# Reading an Antibody Interface on a DUF3768 Protein

The starting design is an antibody Fv set against a DUF3768 domain-containing protein from Alphaproteobacteria. Its heavy chain lies across the target's strands and loops, while its light chain mainly meets a helical surface. Every structure and binding effect here is computed rather than measured.

Target: MNDAAKIAILNDRARQTFMDCRVVITQGIQSLGETATAEILSAVQSFDAFTADNDPYGEHDFGKIIYAGTDVFWKWDYYDLDFTMHSPDPTDTTVTARVLTIMLAEEY

Starting design: VH: QVQLVQSGAEVKKPGSSVKVSCKASGGTFRRDEVSWVRQAPGQGLEWMGGIIFVLGIANYAQKFQGRVTITADESTSTAYMELSSLRSEDTAVYYCARSRLRSTPGDGFDVWGQGTMVTVSS VL: QSVLTQPPSVSGAPGQRVTISCTGGNSYIGLFSIVHWYQQLPGAAPKLLIYGNNKRPSGVPDRFSGSQSGTSASLAITGLQADDEADYYCQSSSLVLNAQFFGGGTQLTVL

Structure prediction before any mutation:
Amino acid sequence: MNDAAKIAILNDRARQTFMDCRVVITQGIQSLGETATAEILSAVQSFDAFTADNDPYGEHDFGKIIYAGTDVFWKWDYYDLDFTMHSPDPTDTTVTARVLTIMLAEEY
Amino acid sequence: QVQLVQSGAEVKKPGSSVKVSCKASGGTFRRDEVSWVRQAPGQGLEWMGGIIFVLGIANYAQKFQGRVTITADESTSTAYMELSSLRSEDTAVYYCARSRLRSTPGDGFDVWGQGTMVTVSS
Amino acid sequence: QSVLTQPPSVSGAPGQRVTISCTGGNSYIGLFSIVHWYQQLPGAAPKLLIYGNNKRPSGVPDRFSGSQSGTSASLAITGLQADDEADYYCQSSSLVLNAQFFGGGTQLTVL
Repeated sequence: MNDAAKIAILNDRARQTFMDCRVVITQGIQSLGETATAEILSAVQSFDAFTADNDPYGEHDFGKIIYAGTDVFWKWDYYDLDFTMHSPDPTDTTVTARVLTIMLAEEY
Repeated sequence: QVQLVQSGAEVKKPGSSVKVSCKASGGTFRRDEVSWVRQAPGQGLEWMGGIIFVLGIANYAQKFQGRVTITADESTSTAYMELSSLRSEDTAVYYCARSRLRSTPGDGFDVWGQGTMVTVSS
Repeated sequence: QSVLTQPPSVSGAPGQRVTISCTGGNSYIGLFSIVHWYQQLPGAAPKLLIYGNNKRPSGVPDRFSGSQSGTSASLAITGLQADDEADYYCQSSSLVLNAQFFGGGTQLTVL
């Protein structure tokens, strides 16, 4: 299995469960209210609409959902465990801190 | 094995501010969220807010929004909580506590500081 | 005035089982929320007892267990011992509200 496929598996598992990662929701998302925030979180967890156009490297590291006419982005960032730099190996969870950011498209 | 060491007890007048420090000893906060929890005499625990240390992202309980500021100093591995416009009802023990950034919502507060007594009296 | 409701006190005899409830609305206990439990002995800082709804930290005996169903969480203590006499707090971590909430606390008396 190549590195992109390994990364996609790790990203999908973390996104679908919010385990082994930190999820950050922006003020733009929170300002939509509790019901909207919960529905957006569920939609991000269930996202599966990857295509060659929107996911050209097959890492499943970014996506767009539409909530009530509003564009919402989610994306992965990979850090080393001490948050000093990019992860030395995003395929290795023992050296990687994963951060999932969920935001309005205008906040990107 | 990290220990959280807090600044000493303080006596303050109403209307003033207090700033309590929480230093990681034997480790760092770089993998942590640091929270502040207070306990008035004979009362329960009350979460005031917290900070994702390396990201600088602070969140506050609605009750304290506008009166509390939580900050992080990476160079000294120290978190701070400042509470302004003190009232007698703010008399409490103030704890810092950390949780690991392993899951979301985070893990529980597995390490606590010793507590800082803040007394607000005229 | 906690948004998480716990009974103010519970009691049990040595060897018995007691449970402590923690009840909130959907915003506080439910989807995208996780419940933790703490033991606080007199004069001490709280100690993490249960995290992630039902997981025990190293060193916590298996007679302590946690569960969550709907908008309610529960701490169970079996084989009750005199040393279990303490205050117990539930705490909700809510991703939707981006905040943490403690219950009002429960005083456990061992008779």

Numbering is sequential along each chain. Heavy-chain Arg31 and Glu33 form salt bridges with target Asp82 and Arg22, respectively, and CDR-H3 hydrogen-bonds to the target's backbone. Light-chain Phe32, Leu95 and Val96 cover a patch including target Phe18, Ala38 and Leu41. Each variant is built on, and compared with, the best design so far.

## Variant 1

Q: With heavy-chain Arg102Thr, would the modelled binder hold the target more firmly?

A: Yes, more firmly, and the edit is kept. In CDR-H3, Arg102 makes backbone hydrogen bonds with target Asp20 and Cys21, which threonine only grazes. Heavy-chain Arg30 and Ile57 also lose contacts, so the interface changes do not explain the gain.

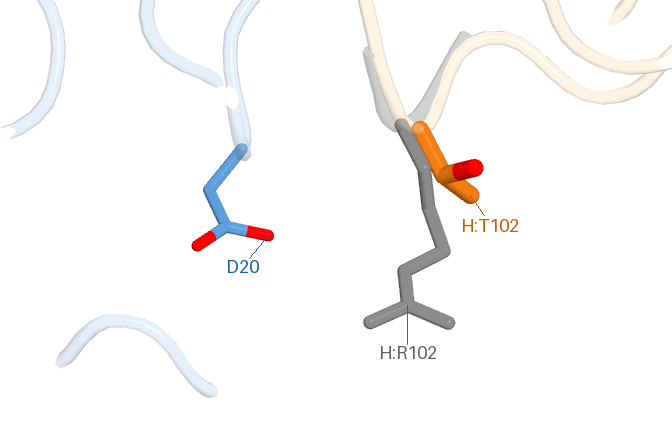
Heavy-chain Arg102Thr near target Asp20, with the old side chain gray, the new one orange and the target blue. The close-ups each come from a single predicted structure, whose polar contacts are dashed; the text follows the consensus of the predictions, so the two can differ.

## Variant 2

Q: Claim: heavy-chain Ser103Tyr with light-chain Ser27Phe/Asn98Ser improves predicted binding. Agree or disagree?

A: Disagree; it is predicted to bind worse. Tyr103 gains packing on target Met19, and Phe27 on Glu34 and Ala38. However, the hydrogen bonds from light-chain Ser27 to target Glu34 and from Asn98 to target Gln30 disappear. Together, these losses may outweigh the added packing.

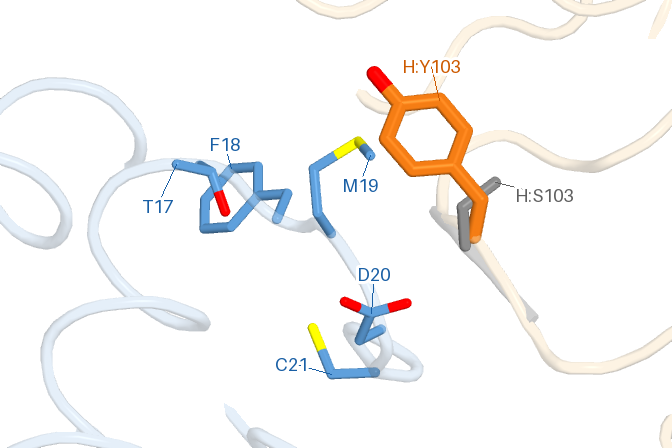
Heavy-chain Ser103Tyr beside target residues Thr17 through Cys21.

## Variant 3

Q: Is heavy-chain Ile52Leu/Leu101Ile predicted to bind more tightly or more loosely?

A: More tightly, and both edits carry forward. Both positions still pack against target Arg22, and Ile101 adds Phe83. Heavy-chain Leu55 and Ile57 gain target Tyr79 and Val24, respectively, and light-chain Asn98 gains Ile25. Reshaping these hydrophobic side chains may seat the binder better, though neither edit is tested alone.

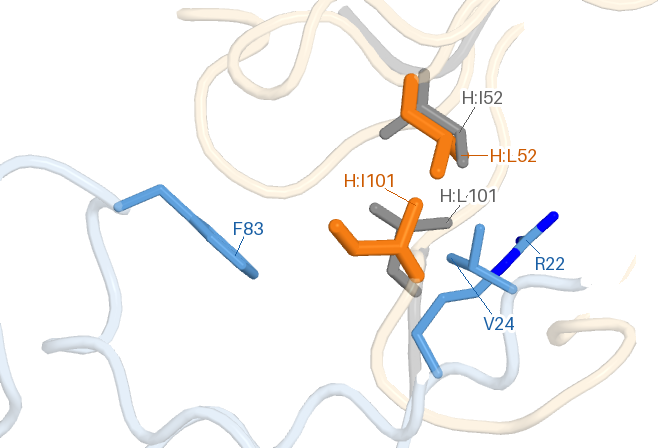
Heavy-chain Ile52Leu/Leu101Ile with target Arg22, Val24 and Phe83.

## Variant 4

Q: Say whether heavy-chain Arg31Trp with light-chain Phe32Trp/Asn98Tyr raises predicted binding.

A: It doesn't; it lowers it sharply. The variant cannot be placed reliably on the target, so its contacts are unknown. Tryptophan cannot reproduce Arg31's salt bridge to target Asp82, and larger rings may crowd the sites that Phe32 and Asn98 occupy. No single edit can be blamed.

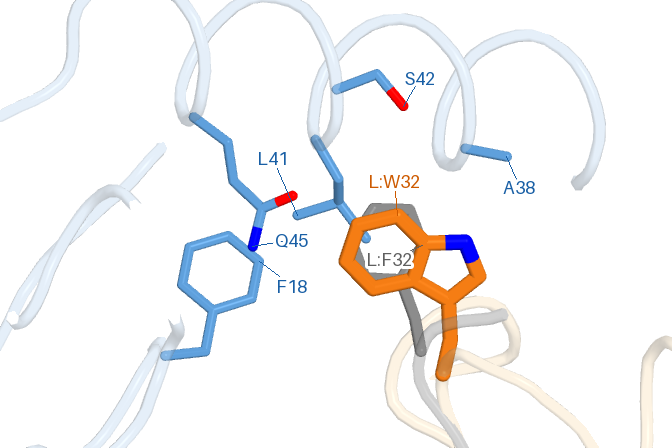
Light-chain Phe32Trp with target Phe18, Ala38, Leu41, Ser42 and Gln45.

## Variant 5

Q: Might light-chain Phe32Val be expected to bind more poorly?

A: Yes, poorer binding is expected. This CDR-L1 phenylalanine spans target Phe18, Ala38, Leu41, Ser42 and Gln45. Valine, apparently too short, makes no lasting contact, and light-chain Ser27 also loses its hydrogen bond to target Glu34.

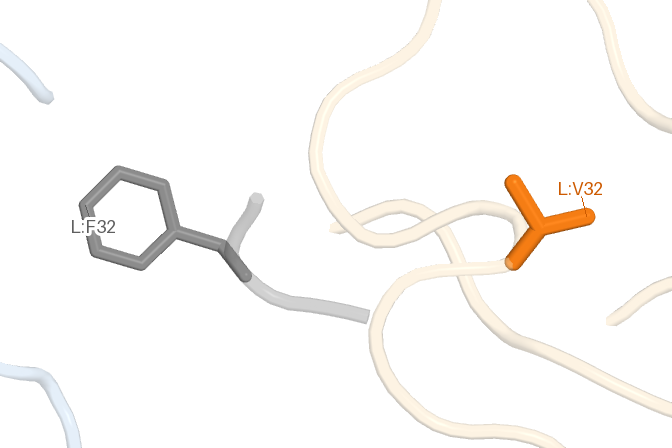
Light-chain Phe32Val, with the old binder overlaid on the new pose and no target residue near enough to draw.

## Variant 6

Q: Does light-chain Phe32Leu impair predicted binding?

A: Yes, it is impaired. Leucine retains target Phe18 and Leu41 but loses Ala38, Ser42 and Gln45. Hydrophobicity alone seems insufficient; the broad ring probably matters for covering this helix face.

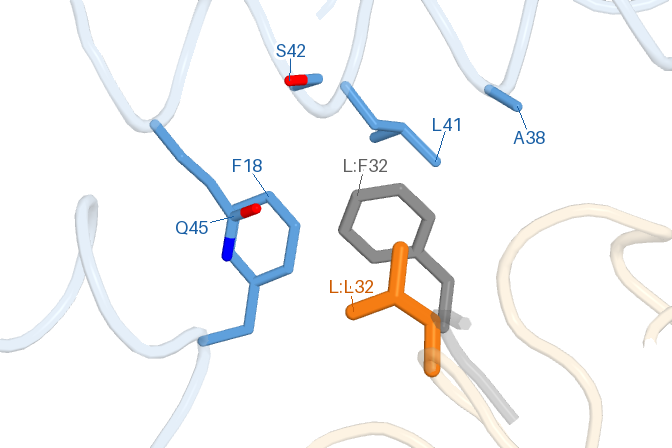
Light-chain Phe32Leu with target Phe18, Ala38, Leu41, Ser42 and Gln45.

## Variant 7

Q: Would heavy-chain Ile101Leu with light-chain Leu95Phe give a firmer predicted hold?

A: No, a far weaker one. Leu101 keeps isoleucine's contacts, but in CDR-L3, Phe95 loses target Val23 and Leu41, retaining only Phe18. Heavy-chain Arg31's salt bridge also breaks. An ill-fitting ring at 95 is the likelier cause, though it is not isolated.

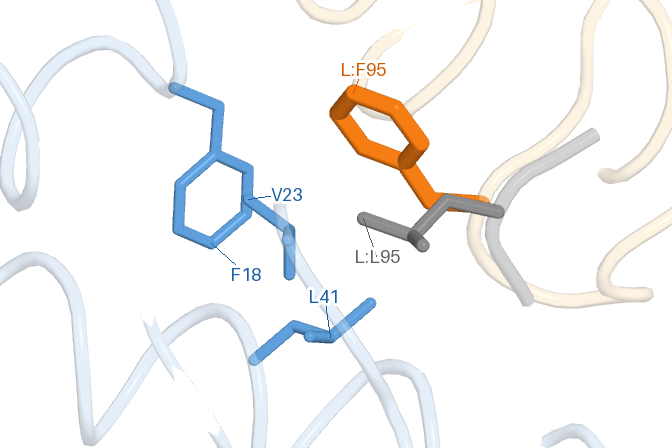
Light-chain Leu95Phe with target Phe18, Val23 and Leu41.

## Variant 8

Q: Claim: heavy-chain Arg30Lys/Leu55Ile makes a better predicted binder. Agree or disagree?

A: Disagree; it comes out worse. Lysine packs against target Asp82 as arginine does, but Ile55 in CDR-H2 keeps only Phe83, losing Tyr79. Heavy-chain Thr104 also loses a backbone bond to target Cys21. Branching nearer the backbone at 55 may shorten its reach, though either edit could contribute.

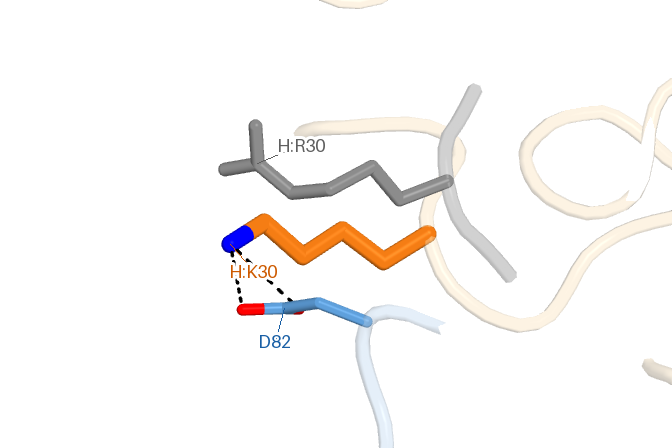
Heavy-chain Arg30Lys beside target Asp82.

## Variant 9

Q: Is heavy-chain Ser103Ala a tighter or a looser binder in the model?

A: Neither; predicted affinity is about equal, so serine stays. Serine merely brushes target Asp20 and Cys21, and alanine brushes Cys21. The hydroxyl seems to contribute little in this design.

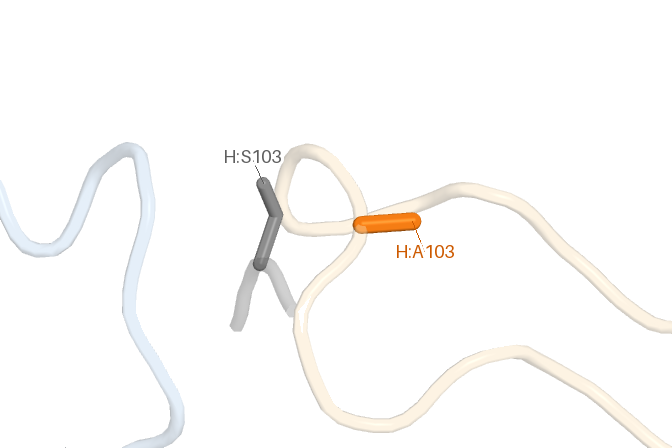
Heavy-chain Ser103Ala, with the old binder overlaid on the new pose and no target residue near enough to draw.

## Variant 10

Q: Say whether heavy-chain Val54Phe/Ile101Ser raises computed binding.

A: It doesn't; it is flat, and neither edit is kept. Phe54 extends valine's contact with target Phe83 to Tyr79 and Val99. Ser101 gives up packing on target Arg22 and Phe83, while heavy-chain Leu55 and Ile57 lose Tyr79 and Val24. Gains and losses may cancel.

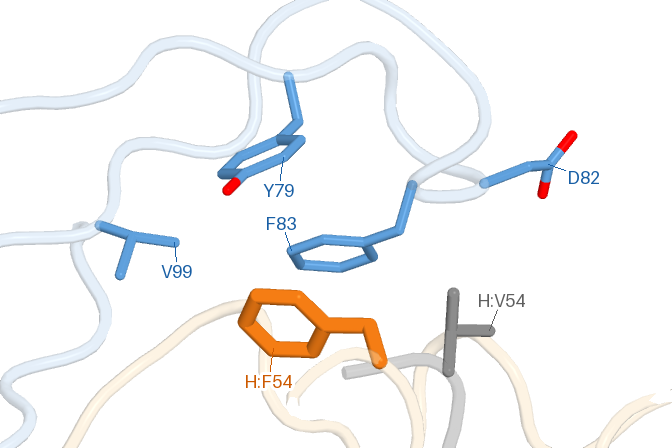
Heavy-chain Val54Phe with target Tyr79, Asp82, Phe83 and Val99.

## Variant 11

Q: Might heavy-chain Val54Phe/Leu55Val with light-chain Ser27Ala be expected to bind more poorly?

A: Yes, poorer binding is expected. Phe54 again reaches target Tyr79, Phe83 and Val99, but Val55 loses leucine's hold on Tyr79 and Phe83, and Ala27 cannot hydrogen-bond to Glu34. The ring apparently fails to offset the combined losses.

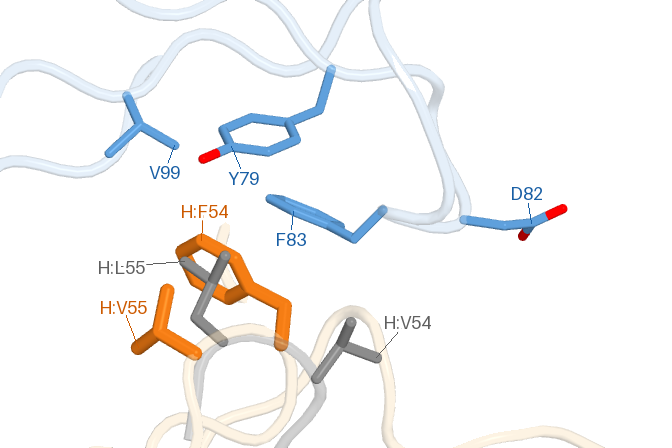
Heavy-chain Val54Phe/Leu55Val with target Tyr79, Asp82, Phe83 and Val99.

## Variant 12

Q: Does light-chain Leu31Val impair predicted binding?

A: No; it is left about intact, and leucine stays. Leucine only skims target Ser42, and valine makes no consistent contact. At this edge of the interface there seems little to lose.

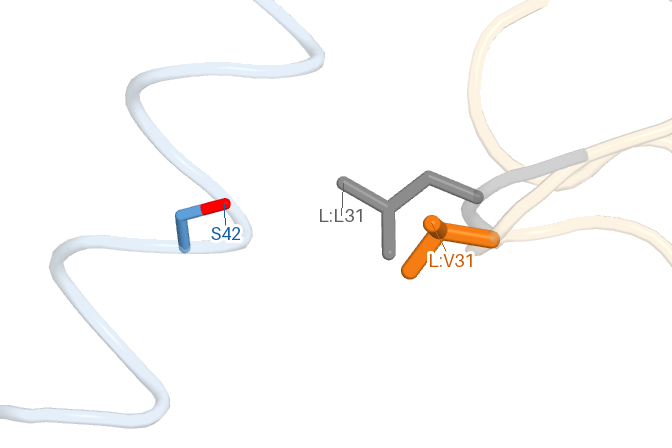
Light-chain Leu31Val near target Ser42.

## Variant 13

Q: With light-chain Ser27Met, would the modelled binder hold on more firmly?

A: No, about as firmly as before, so serine remains. Methionine replaces the hydrogen bond to target Glu34 with packing against the same residue. That bond appears dispensable, perhaps because packing compensates.

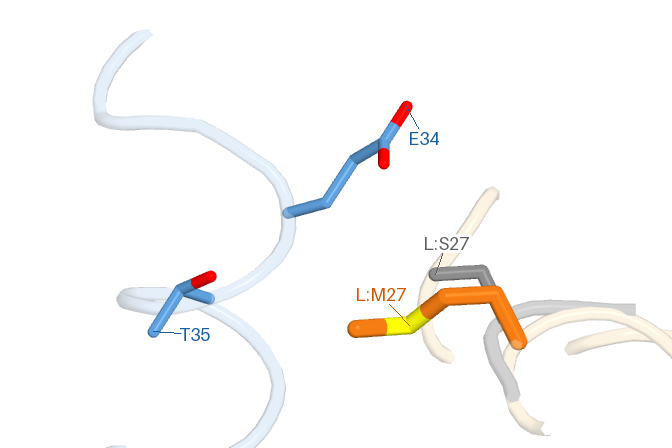
Light-chain Ser27Met beside target Glu34 and Thr35.

## Variant 14

Q: Claim: heavy-chain Ile101Ser with light-chain Ser27Arg/Gln100Asp improves predicted binding. Agree or disagree?

A: Agree, it is predicted to bind better, and all three edits carry forward. Arg27 both packs against target Glu34 and forms a salt bridge with it, while heavy-chain Thr104 gains a backbone bond to target Phe18. Ser101 sheds its packing, and heavy-chain Glu33 loses its bridge to target Arg22. Light-chain position 100 has no stable contact either way. The new charge pair plausibly helps, but is not isolated.

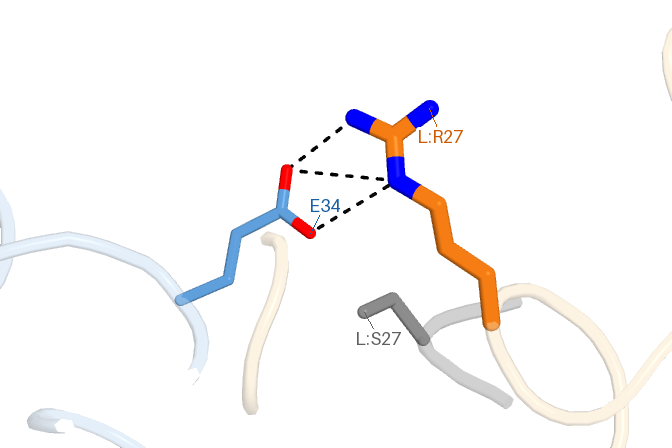
Light-chain Ser27Arg beside target Glu34.

## Variant 15

Q: Is heavy-chain Ser103Glu with light-chain Arg27Lys a tighter or a looser predicted binder?

A: Looser. Lysine keeps the salt bridge to target Glu34 but loses arginine's packing. Ser103 now hydrogen-bonds to the backbone of target Asp20; glutamate loses that bond and brings like charges together. Heavy-chain Thr104 also loses bonds to target Phe18 and Cys21. Either edit could be responsible.

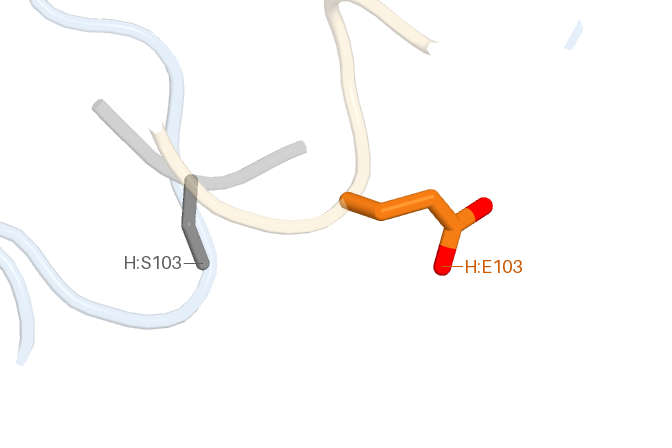
Heavy-chain Ser103Glu, with the old binder overlaid on the new pose and no target residue near enough to draw.

## Variant 16

Q: Say whether heavy-chain Thr104Phe raises predicted binding.

A: It doesn't; it lowers it. Threonine bonds through its backbone to target Phe18, hydrogen-bonds to the backbones of Cys21 and Val23, and packs on Val23. Phenylalanine packs on Phe18 and makes a backbone bond with Cys21, but loses Val23. A small hydroxyl-bearing side chain probably suits this exposed backbone better.

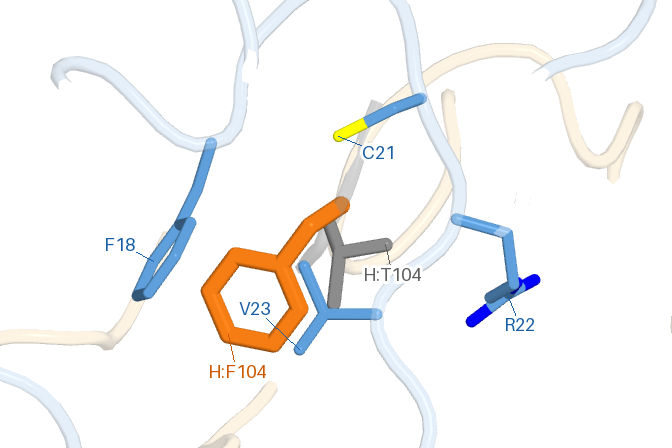
Heavy-chain Thr104Phe with target Phe18, Cys21, Arg22 and Val23.

## What the predictions favor

Variant 14 is the best overall, with a confidently modelled interface and far better predicted binding than the start. It carries heavy-chain Ile52Leu/Leu101Ser/Arg102Thr and light-chain Ser27Arg/Gln100Asp.

Final design: VH: QVQLVQSGAEVKKPGSSVKVSCKASGGTFRRDEVSWVRQAPGQGLEWMGGILFVLGIANYAQKFQGRVTITADESTSTAYMELSSLRSEDTAVYYCARSRSTSTPGDGFDVWGQGTMVTVSS VL: QSVLTQPPSVSGAPGQRVTISCTGGNRYIGLFSIVHWYQQLPGAAPKLLIYGNNKRPSGVPDRFSGSQSGTSASLAITGLQADDEADYYCQSSSLVLNADFFGGGTQLTVL

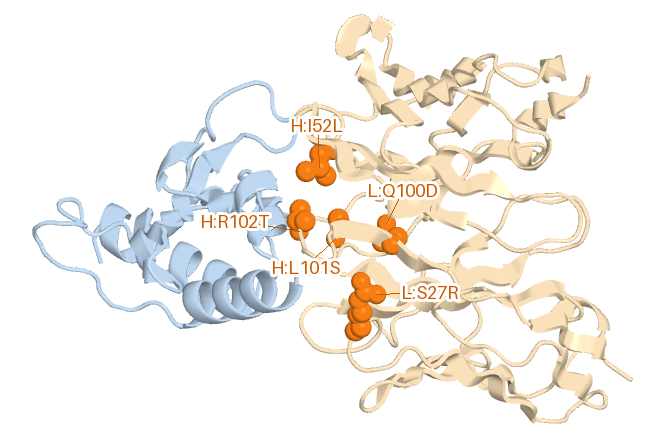
The final complex, with the target pale blue, the binder pale orange and side chains that differ from the start as orange spheres.

Single edits give the clearest guidance: the predictions favor phenylalanine at light-chain 32 against the target's helix, threonine at heavy-chain 104 against its backbone, and threonine over arginine at heavy-chain 102.

Combined edits more tentatively favor leucine at light-chain 95 by target Phe18, Val23 and Leu41, and leucine at heavy-chain 55 by target Phe83. They also favor arginines at heavy-chain 31 and light-chain 27, facing target Asp82 and Glu34, and asparagine at light-chain 98 by target Gln30.

Light-chain 31 and heavy-chain 101 appear more forgiving. The predictions argue against shrinking light-chain 32, replacing heavy-chain Thr104 with a bulky ring, or adding several large aromatics at once.